# Nanobody variants against an Nlp family transcriptional regulator

The surface covered by the nanobody was largely helical. It joined the amino-terminal region of the target, an Nlp family transcriptional regulator from Rhodobacterales, to segments near the carboxyl terminus, and mixed hydrophobic with charged side chains. All structures and binding outcomes described here were computed, and none was measured.

Target sequence: MSVDLQRHELIKFRLRSGGSSFAQVARTEGVLPSSVTVVSQGYRRSHRIQAAIARALGTTAQELFPERYPAKEDDMQK

Starting nanobody: QLQLVESGGGLVQAGGSMRLSCAASGFMFILSMGWHRQAPGKQRELVAKINFIVTIYDDSVKGRFTISRDNTKNTVYLQMNSLKVEDTAVYYCAAKTLLTFSSERYWGQGTQVTVSS

Predicted structure:
Amino acid sequence: MSVDLQRHELIKFRLRSGGSSFAQVARTEGVLPSSVTVVSQGYRRSHRIQAAIARALGTTAQELFPERYPAKEDDMQK
Amino acid sequence: QLQLVESGGGLVQAGGSMRLSCAASGFMFILSMGWHRQAPGKQRELVAKINFIVTIYDDSVKGRFTISRDNTKNTVYLQMNSLKVEDTAVYYCAAKTLLTFSSERYWGQGTQVTVSS
């Protein structure tokens, strides 16, 4: 449903800037690198892979891929 | 360092409209941008936030305010329609960014919006 190649390229750049990569995320999770790529792009959805990408970036899957989760109000803090 | 520059505030009559802009300078991965407001004697409160295509609004502004984002310019806009005196506040732009293995929240200096009856 929601393919976002611009976000995908930003994620790719940010992972590499931090010394990681989609390949590293894939190795850590025991999945194929192509699986991480298509989940990042939005051709597939996987909470496991989305969470792994988000952890590598220091955020949550809900913040990185908000359109893939039920709406939540994380702004309950002021 | 990320810097946020607000513009567009000022004085407006009740029922009127105003558009706020906030430009982020610097190359950063911006997760979300939004607007908070602080009226005299009150705590700063969320008004609207946009995270990619997902928008969130405070109930007091739903249907009257619209947040939008131009990712090519790292700029967020707040269109404020049907303004009420109780919308009077300093409006602060906020952004949440990713740094290497962390995230940080940044604030603008604020712009005054005054709604007169």

Residues were numbered sequentially along each chain, without an antibody numbering scheme. Each mutant was made by editing the template, the best nanobody up to that point.

## Asn51 to Tyr

Asn51, in CDR2, hydrogen-bonded to the backbone of target Glu63 and lay against target Pro66. The Tyr mutant was predicted to perform worse than the template. It could not be placed reliably on the target, perhaps because the ring was too bulky for this site.

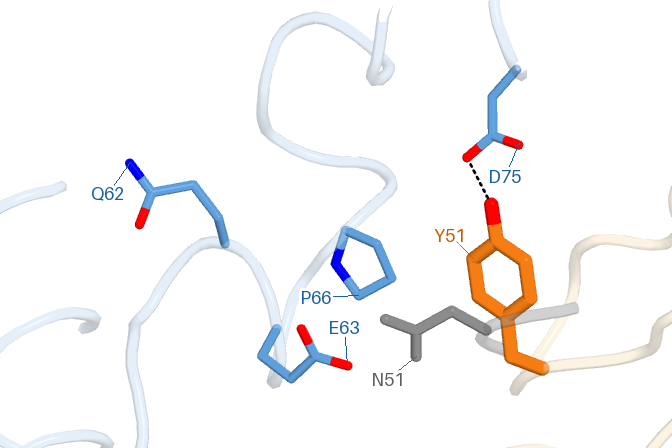
Asn51 to Tyr, with the old side chain gray, the new one orange, and target Gln62, Glu63, Pro66 and Asp75 blue. Here and below, any dashes link polar atoms that lie close in one sampled model; some don't hold up in repeat predictions, and the text doesn't count them.

## Leu31 to Tyr and Asn51 to Gln

Leu31, in CDR1, rested on target Leu64, while Asn51 held the target's Glu63 backbone. With Tyr and Gln in their respective places, predicted binding rose, and this mutant became the template. Gln51 kept the backbone bond and Tyr31 hydrogen-bonded to the same glutamate. The pose shifted, moving binder Leu98 from target Leu57 to Leu10 and bringing binder Phe101 against Leu57. Neither edit could be credited alone.

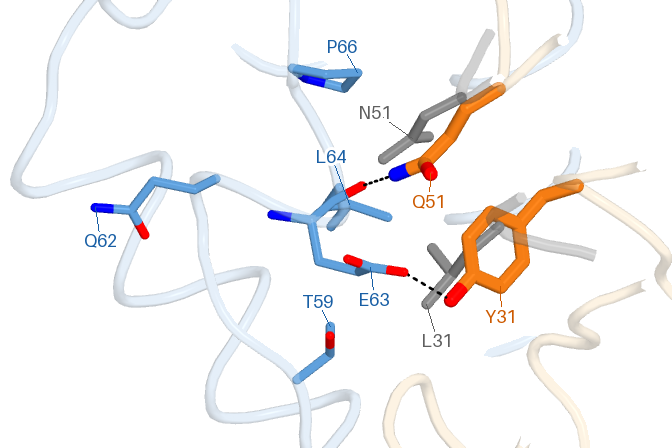
Leu31 to Tyr and Asn51 to Gln, with target Glu63, Leu64 and Pro66.

## Phe29 to Val and Tyr31 to His

In CDR1, Phe29 touched target Leu10 and Phe13, and Tyr31 bonded to target Glu63. The computed verdict on the Val29 and His31 pair was an impaired binder. In a shifted pose, Val29 reached only Leu10 and His31 merely grazed Glu63. Either loss may have outweighed a new hydrogen bond from binder Gln51 to that glutamate.

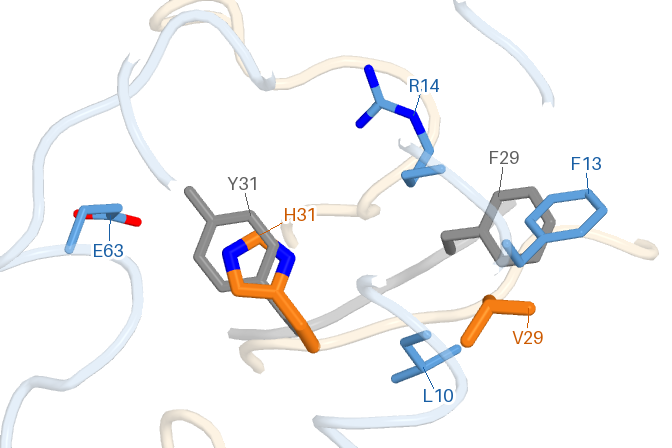
Phe29 to Val and Tyr31 to His, with target Leu10, Phe13, Arg14 and Glu63.

## Ile53 to Leu

Ile53, in CDR2, lay against target Asp4 and Glu67. The Leu mutant was expected to bind more avidly than the template, and replaced it. Leu53 kept both contacts and added target Ser2, suggesting that branching farther from the backbone fitted this surface better.

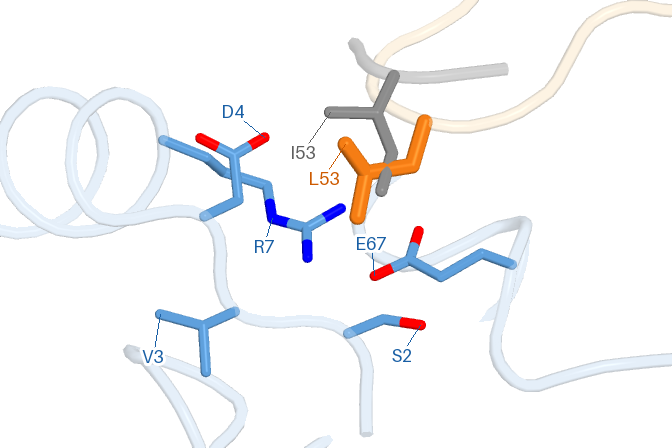
Ile53 to Leu, with target Ser2, Asp4 and Glu67.

## Phe101 to Tyr

Phe101, in CDR3, had no lasting target contact in this template. The Tyr mutant was predicted to perform on par with it and was not retained. Tyr101 only brushed target Arg14, which binder Leu98 now also contacted, apparently to little effect.

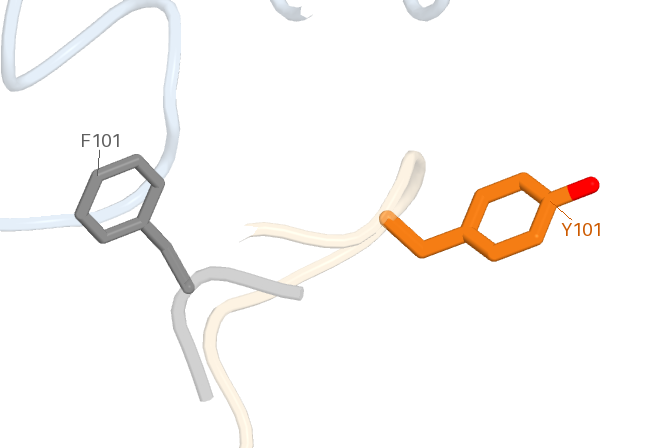
Phe101 to Tyr, with the old binder superposed on the new pose and no target residue near enough to draw.

## Leu53 to Asp

Leu53 spanned target Ser2, Asp4 and Glu67. With Asp there, predicted binding dropped sharply. The new carboxylate sat near target Asp4, and binder Phe52 lost contact with target Pro66. Repulsion between like charges was the likely cause.

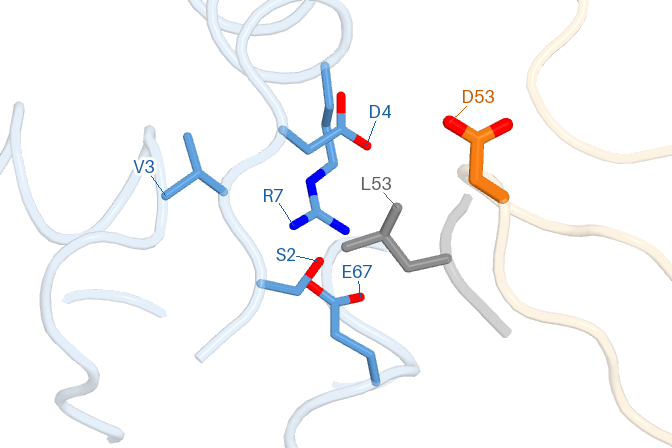
Leu53 to Asp, with target Ser2, Asp4, Arg7 and Glu67.

## Gln51 to Ser

Gln51 bonded to the backbone of target Glu63 and leaned on target Pro66. The Ser mutant was modelled as a severely impaired binder. Ser51 scarcely reached either residue, and binder Leu53 lost target Ser2. Serine was probably too short to maintain the backbone bond.

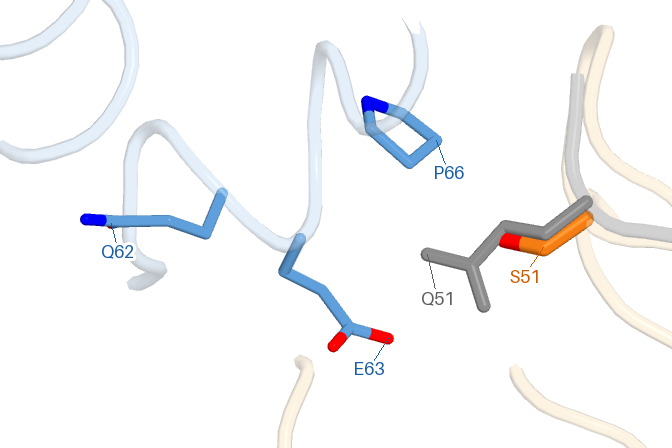
Gln51 to Ser, with target Gln62, Glu63 and Pro66.

## Ile56 to His

Ile56, in CDR2, lightly touched target Asp75 and Met76. The His mutant was expected to bind about as avidly as the template, which was kept. His56 found no stable partner, suggesting that those faint contacts had contributed little.

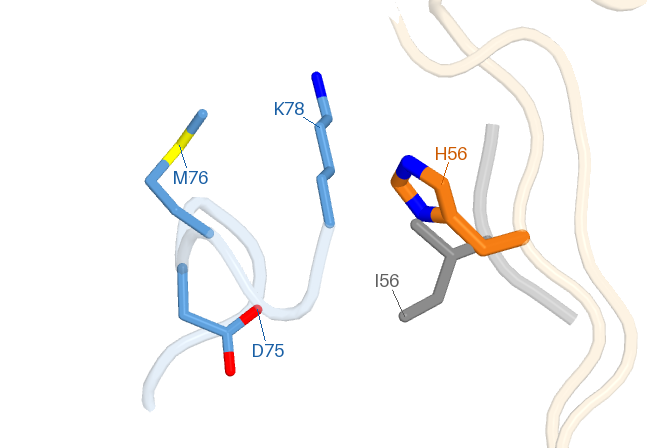
Ile56 to His, with target Asp75, Met76 and Lys78.

## Lys49 to Arg and Leu53 to Phe

Lys49, in CDR2, formed a salt bridge with target Asp75, and Leu53 covered target Ser2, Asp4 and Glu67. The mutant carrying Arg49 and Phe53 was predicted to perform worse than the template. The pose shifted, and Arg49 lost steady contact while Phe53 kept leucine's partners. The missing salt bridge, the larger ring or both may have been responsible.

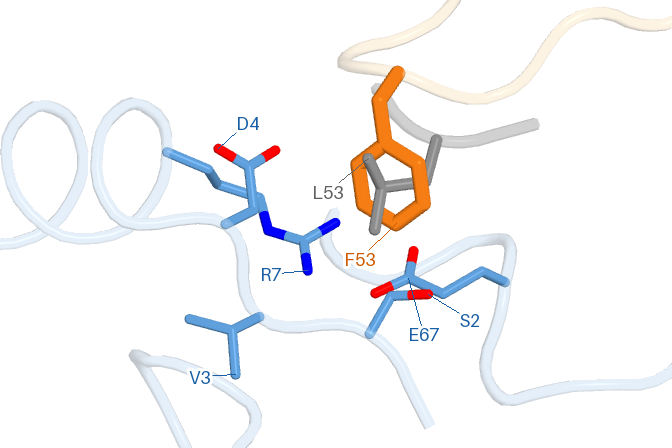
Leu53 to Phe, with target Ser2, Asp4 and Glu67.

## Phe101 to Val

Phe101 still lacked a consistent partner on the target. With Val in its place, predicted binding stayed level, and the template was unchanged. Val101 was similarly disengaged, which probably explained the tolerance of this position.

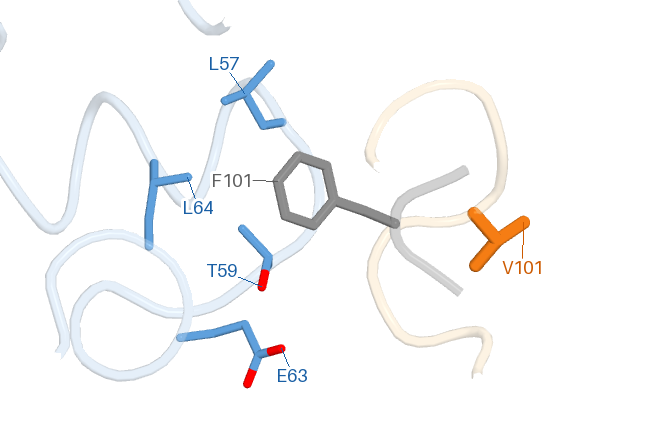
Phe101 to Val, with target Leu57, Thr59, Glu63 and Leu64.

## Tyr31 to Leu

Tyr31 lay against target Glu63 and hydrogen-bonded to it. Restoring Leu gave a predicted improvement, and the edit was carried forward. Leu31 hardly met Glu63, but binder Phe29 exchanged target Phe13 for Ile11 and Leu64, and binder Leu98 moved from target Leu10 to Thr59. Better seating of Phe29 may have outweighed the lost bond. The result also suggested that Gln51 had driven the earlier paired gain.

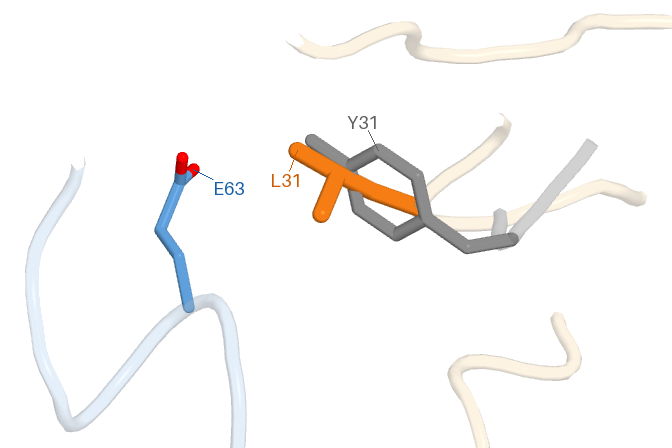
Tyr31 to Leu, with target Glu63.

## Phe52 to Trp

Phe52, in CDR2, sat among target Arg7, Leu64 and Pro66. The Trp mutant was expected to bind less avidly than the template. Trp52 kept those partners, added target Leu10 and hydrogen-bonded to the Leu64 backbone, so the contacts did not explain the decline.

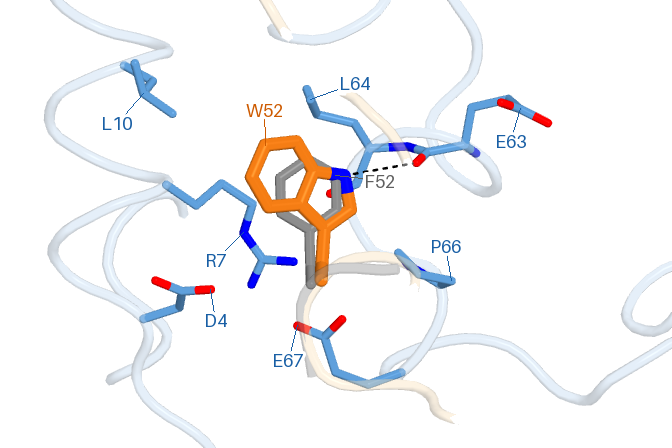
Phe52 to Trp, with target Arg7, Leu10, Leu64 and Pro66.

## Phe29 to Trp and Gln51 to Lys

Phe29 nestled among target Leu10, Ile11, Arg14 and Leu64, while Gln51 engaged target Glu63 and Pro66. The mutant with Trp29 and Lys51 was predicted to perform far worse than the template. No dependable binding geometry emerged. Crowding by the indole and loss of the amide were both plausible causes, but could not be separated.

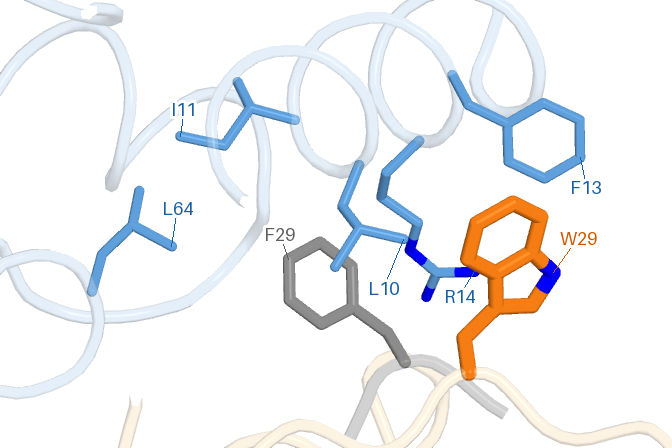
Phe29 to Trp, with target Leu10, Ile11, Arg14 and Leu64.

## Ile56 to Val and Thr100 to Pro

Ile56 now rested on target Asp75, and Thr100, in CDR3, grazed target Arg14. Given Val56 and Pro100, predicted binding rose, and both entered the template. Val56 met target Met76, while Pro100 skimmed target Arg14, Leu57 and Gly58. Hydrophobic contact with methionine or a stiffer loop may have helped, although neither edit was tested alone.

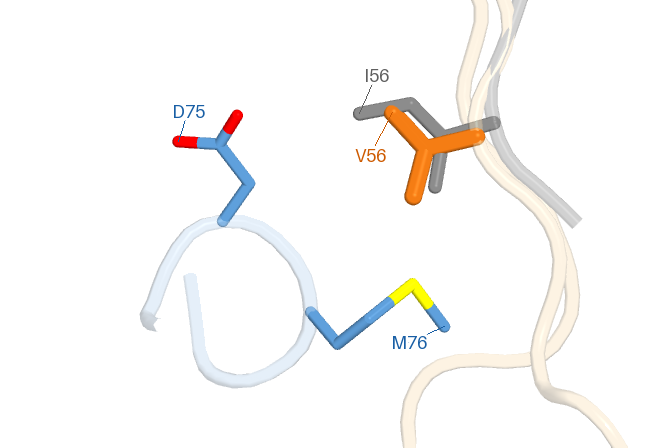
Ile56 to Val, with target Asp75 and Met76.

## Phe29 to Leu

Phe29 remained against target Leu10, Ile11, Arg14 and Leu64. The Leu mutant was modelled as an impaired binder. Like valine before it, leucine reached only Leu10, suggesting that smaller aliphatic side chains could not span the patch.

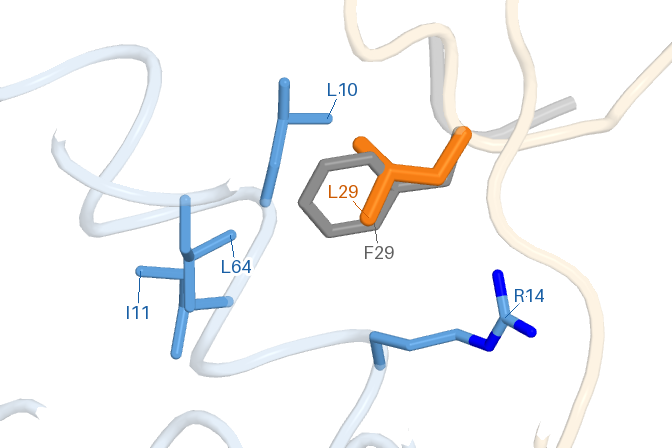
Phe29 to Leu, with target Leu10, Ile11, Arg14 and Leu64.

## Leu53 to Pro

Leu53 still contacted target Ser2, Asp4 and Glu67. The Pro mutant was expected to bind far less avidly than the template. Its placement was uncertain, possibly because proline's constrained backbone distorted CDR2.

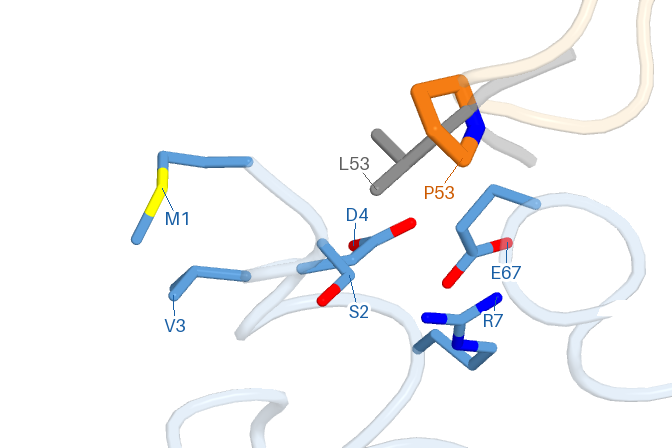
Leu53 to Pro, superposed on the earlier design's pose, with target Ser2, Asp4 and Glu67.

## Leu99 to Ile

Leu99, in CDR3, made glancing contact with target Arg14 and Leu57. The Ile mutant was predicted to perform on par with the template and was not adopted. Ile99 made no persistent contact, consistent with a peripheral position.

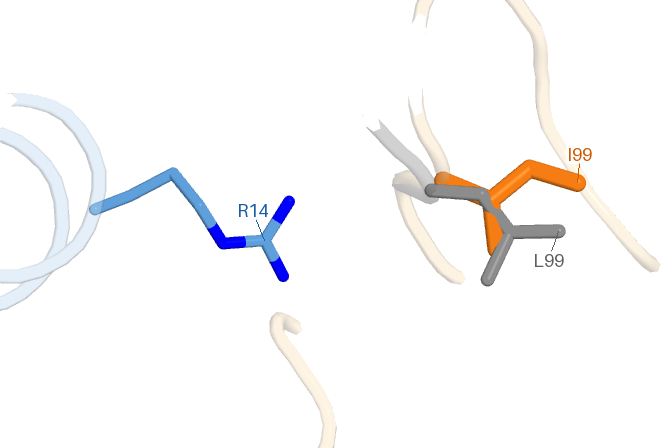
Leu99 to Ile, with target Arg14.

## The resulting design and the preferences of the target

The best design differed from the start by Asn51 to Gln, Ile53 to Leu, Ile56 to Val and Thr100 to Pro. It was predicted to bind far better than the starting nanobody, and its interface was modelled with confidence.

Its sequence was: QLQLVESGGGLVQAGGSMRLSCAASGFMFILSMGWHRQAPGKQRELVAKIQFLVTVYDDSVKGRFTISRDNTKNTVYLQMNSLKVEDTAVYYCAAKTLLPFSSERYWGQGTQVTVSS

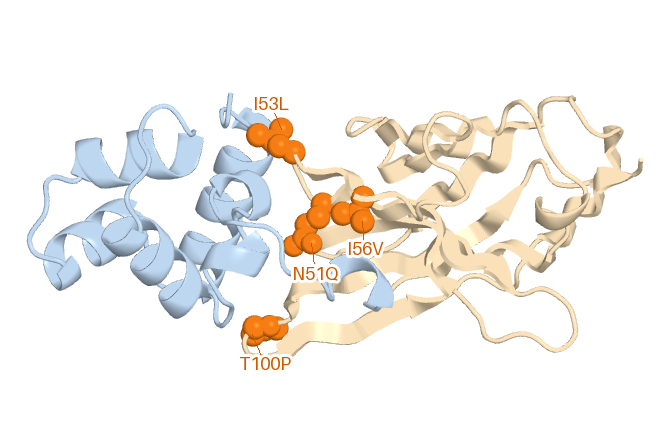
The whole final complex, with the target pale blue, the binder pale orange and side chains that differ from the start as orange spheres.

The predictions favored an interface built on binder positions 29 and 51 to 53. Phe29 suited the hydrophobic patch of target Leu10, Ile11 and Leu64, with Leu preferred to Tyr at nearby binder position 31. Gln51 offered an amide to the target's Glu63 backbone, Phe52 fitted against target Arg7, Leu64 and Pro66, and Leu53 presented an uncharged aliphatic surface to target Ser2, Asp4 and Glu67.

Around this core, binder Lys96 formed a salt bridge with target Glu63, binder Leu98 made a backbone hydrogen bond with target Arg14, and binder Leu46, Val56 and Asp58 gathered around target Met76. Val56 and Pro100 were favored as a pair, while binder positions 99 and 101 tolerated the edits tried.

The predictions disfavored a smaller side chain at binder position 29, Tyr or Ser at 51, Trp at 52, and Asp or Pro at 53. The Arg49 and Phe53 pair and the Trp29 and Lys51 pair also fared poorly. On this surface, side-chain fit appeared to matter more than additional hydrogen bonds.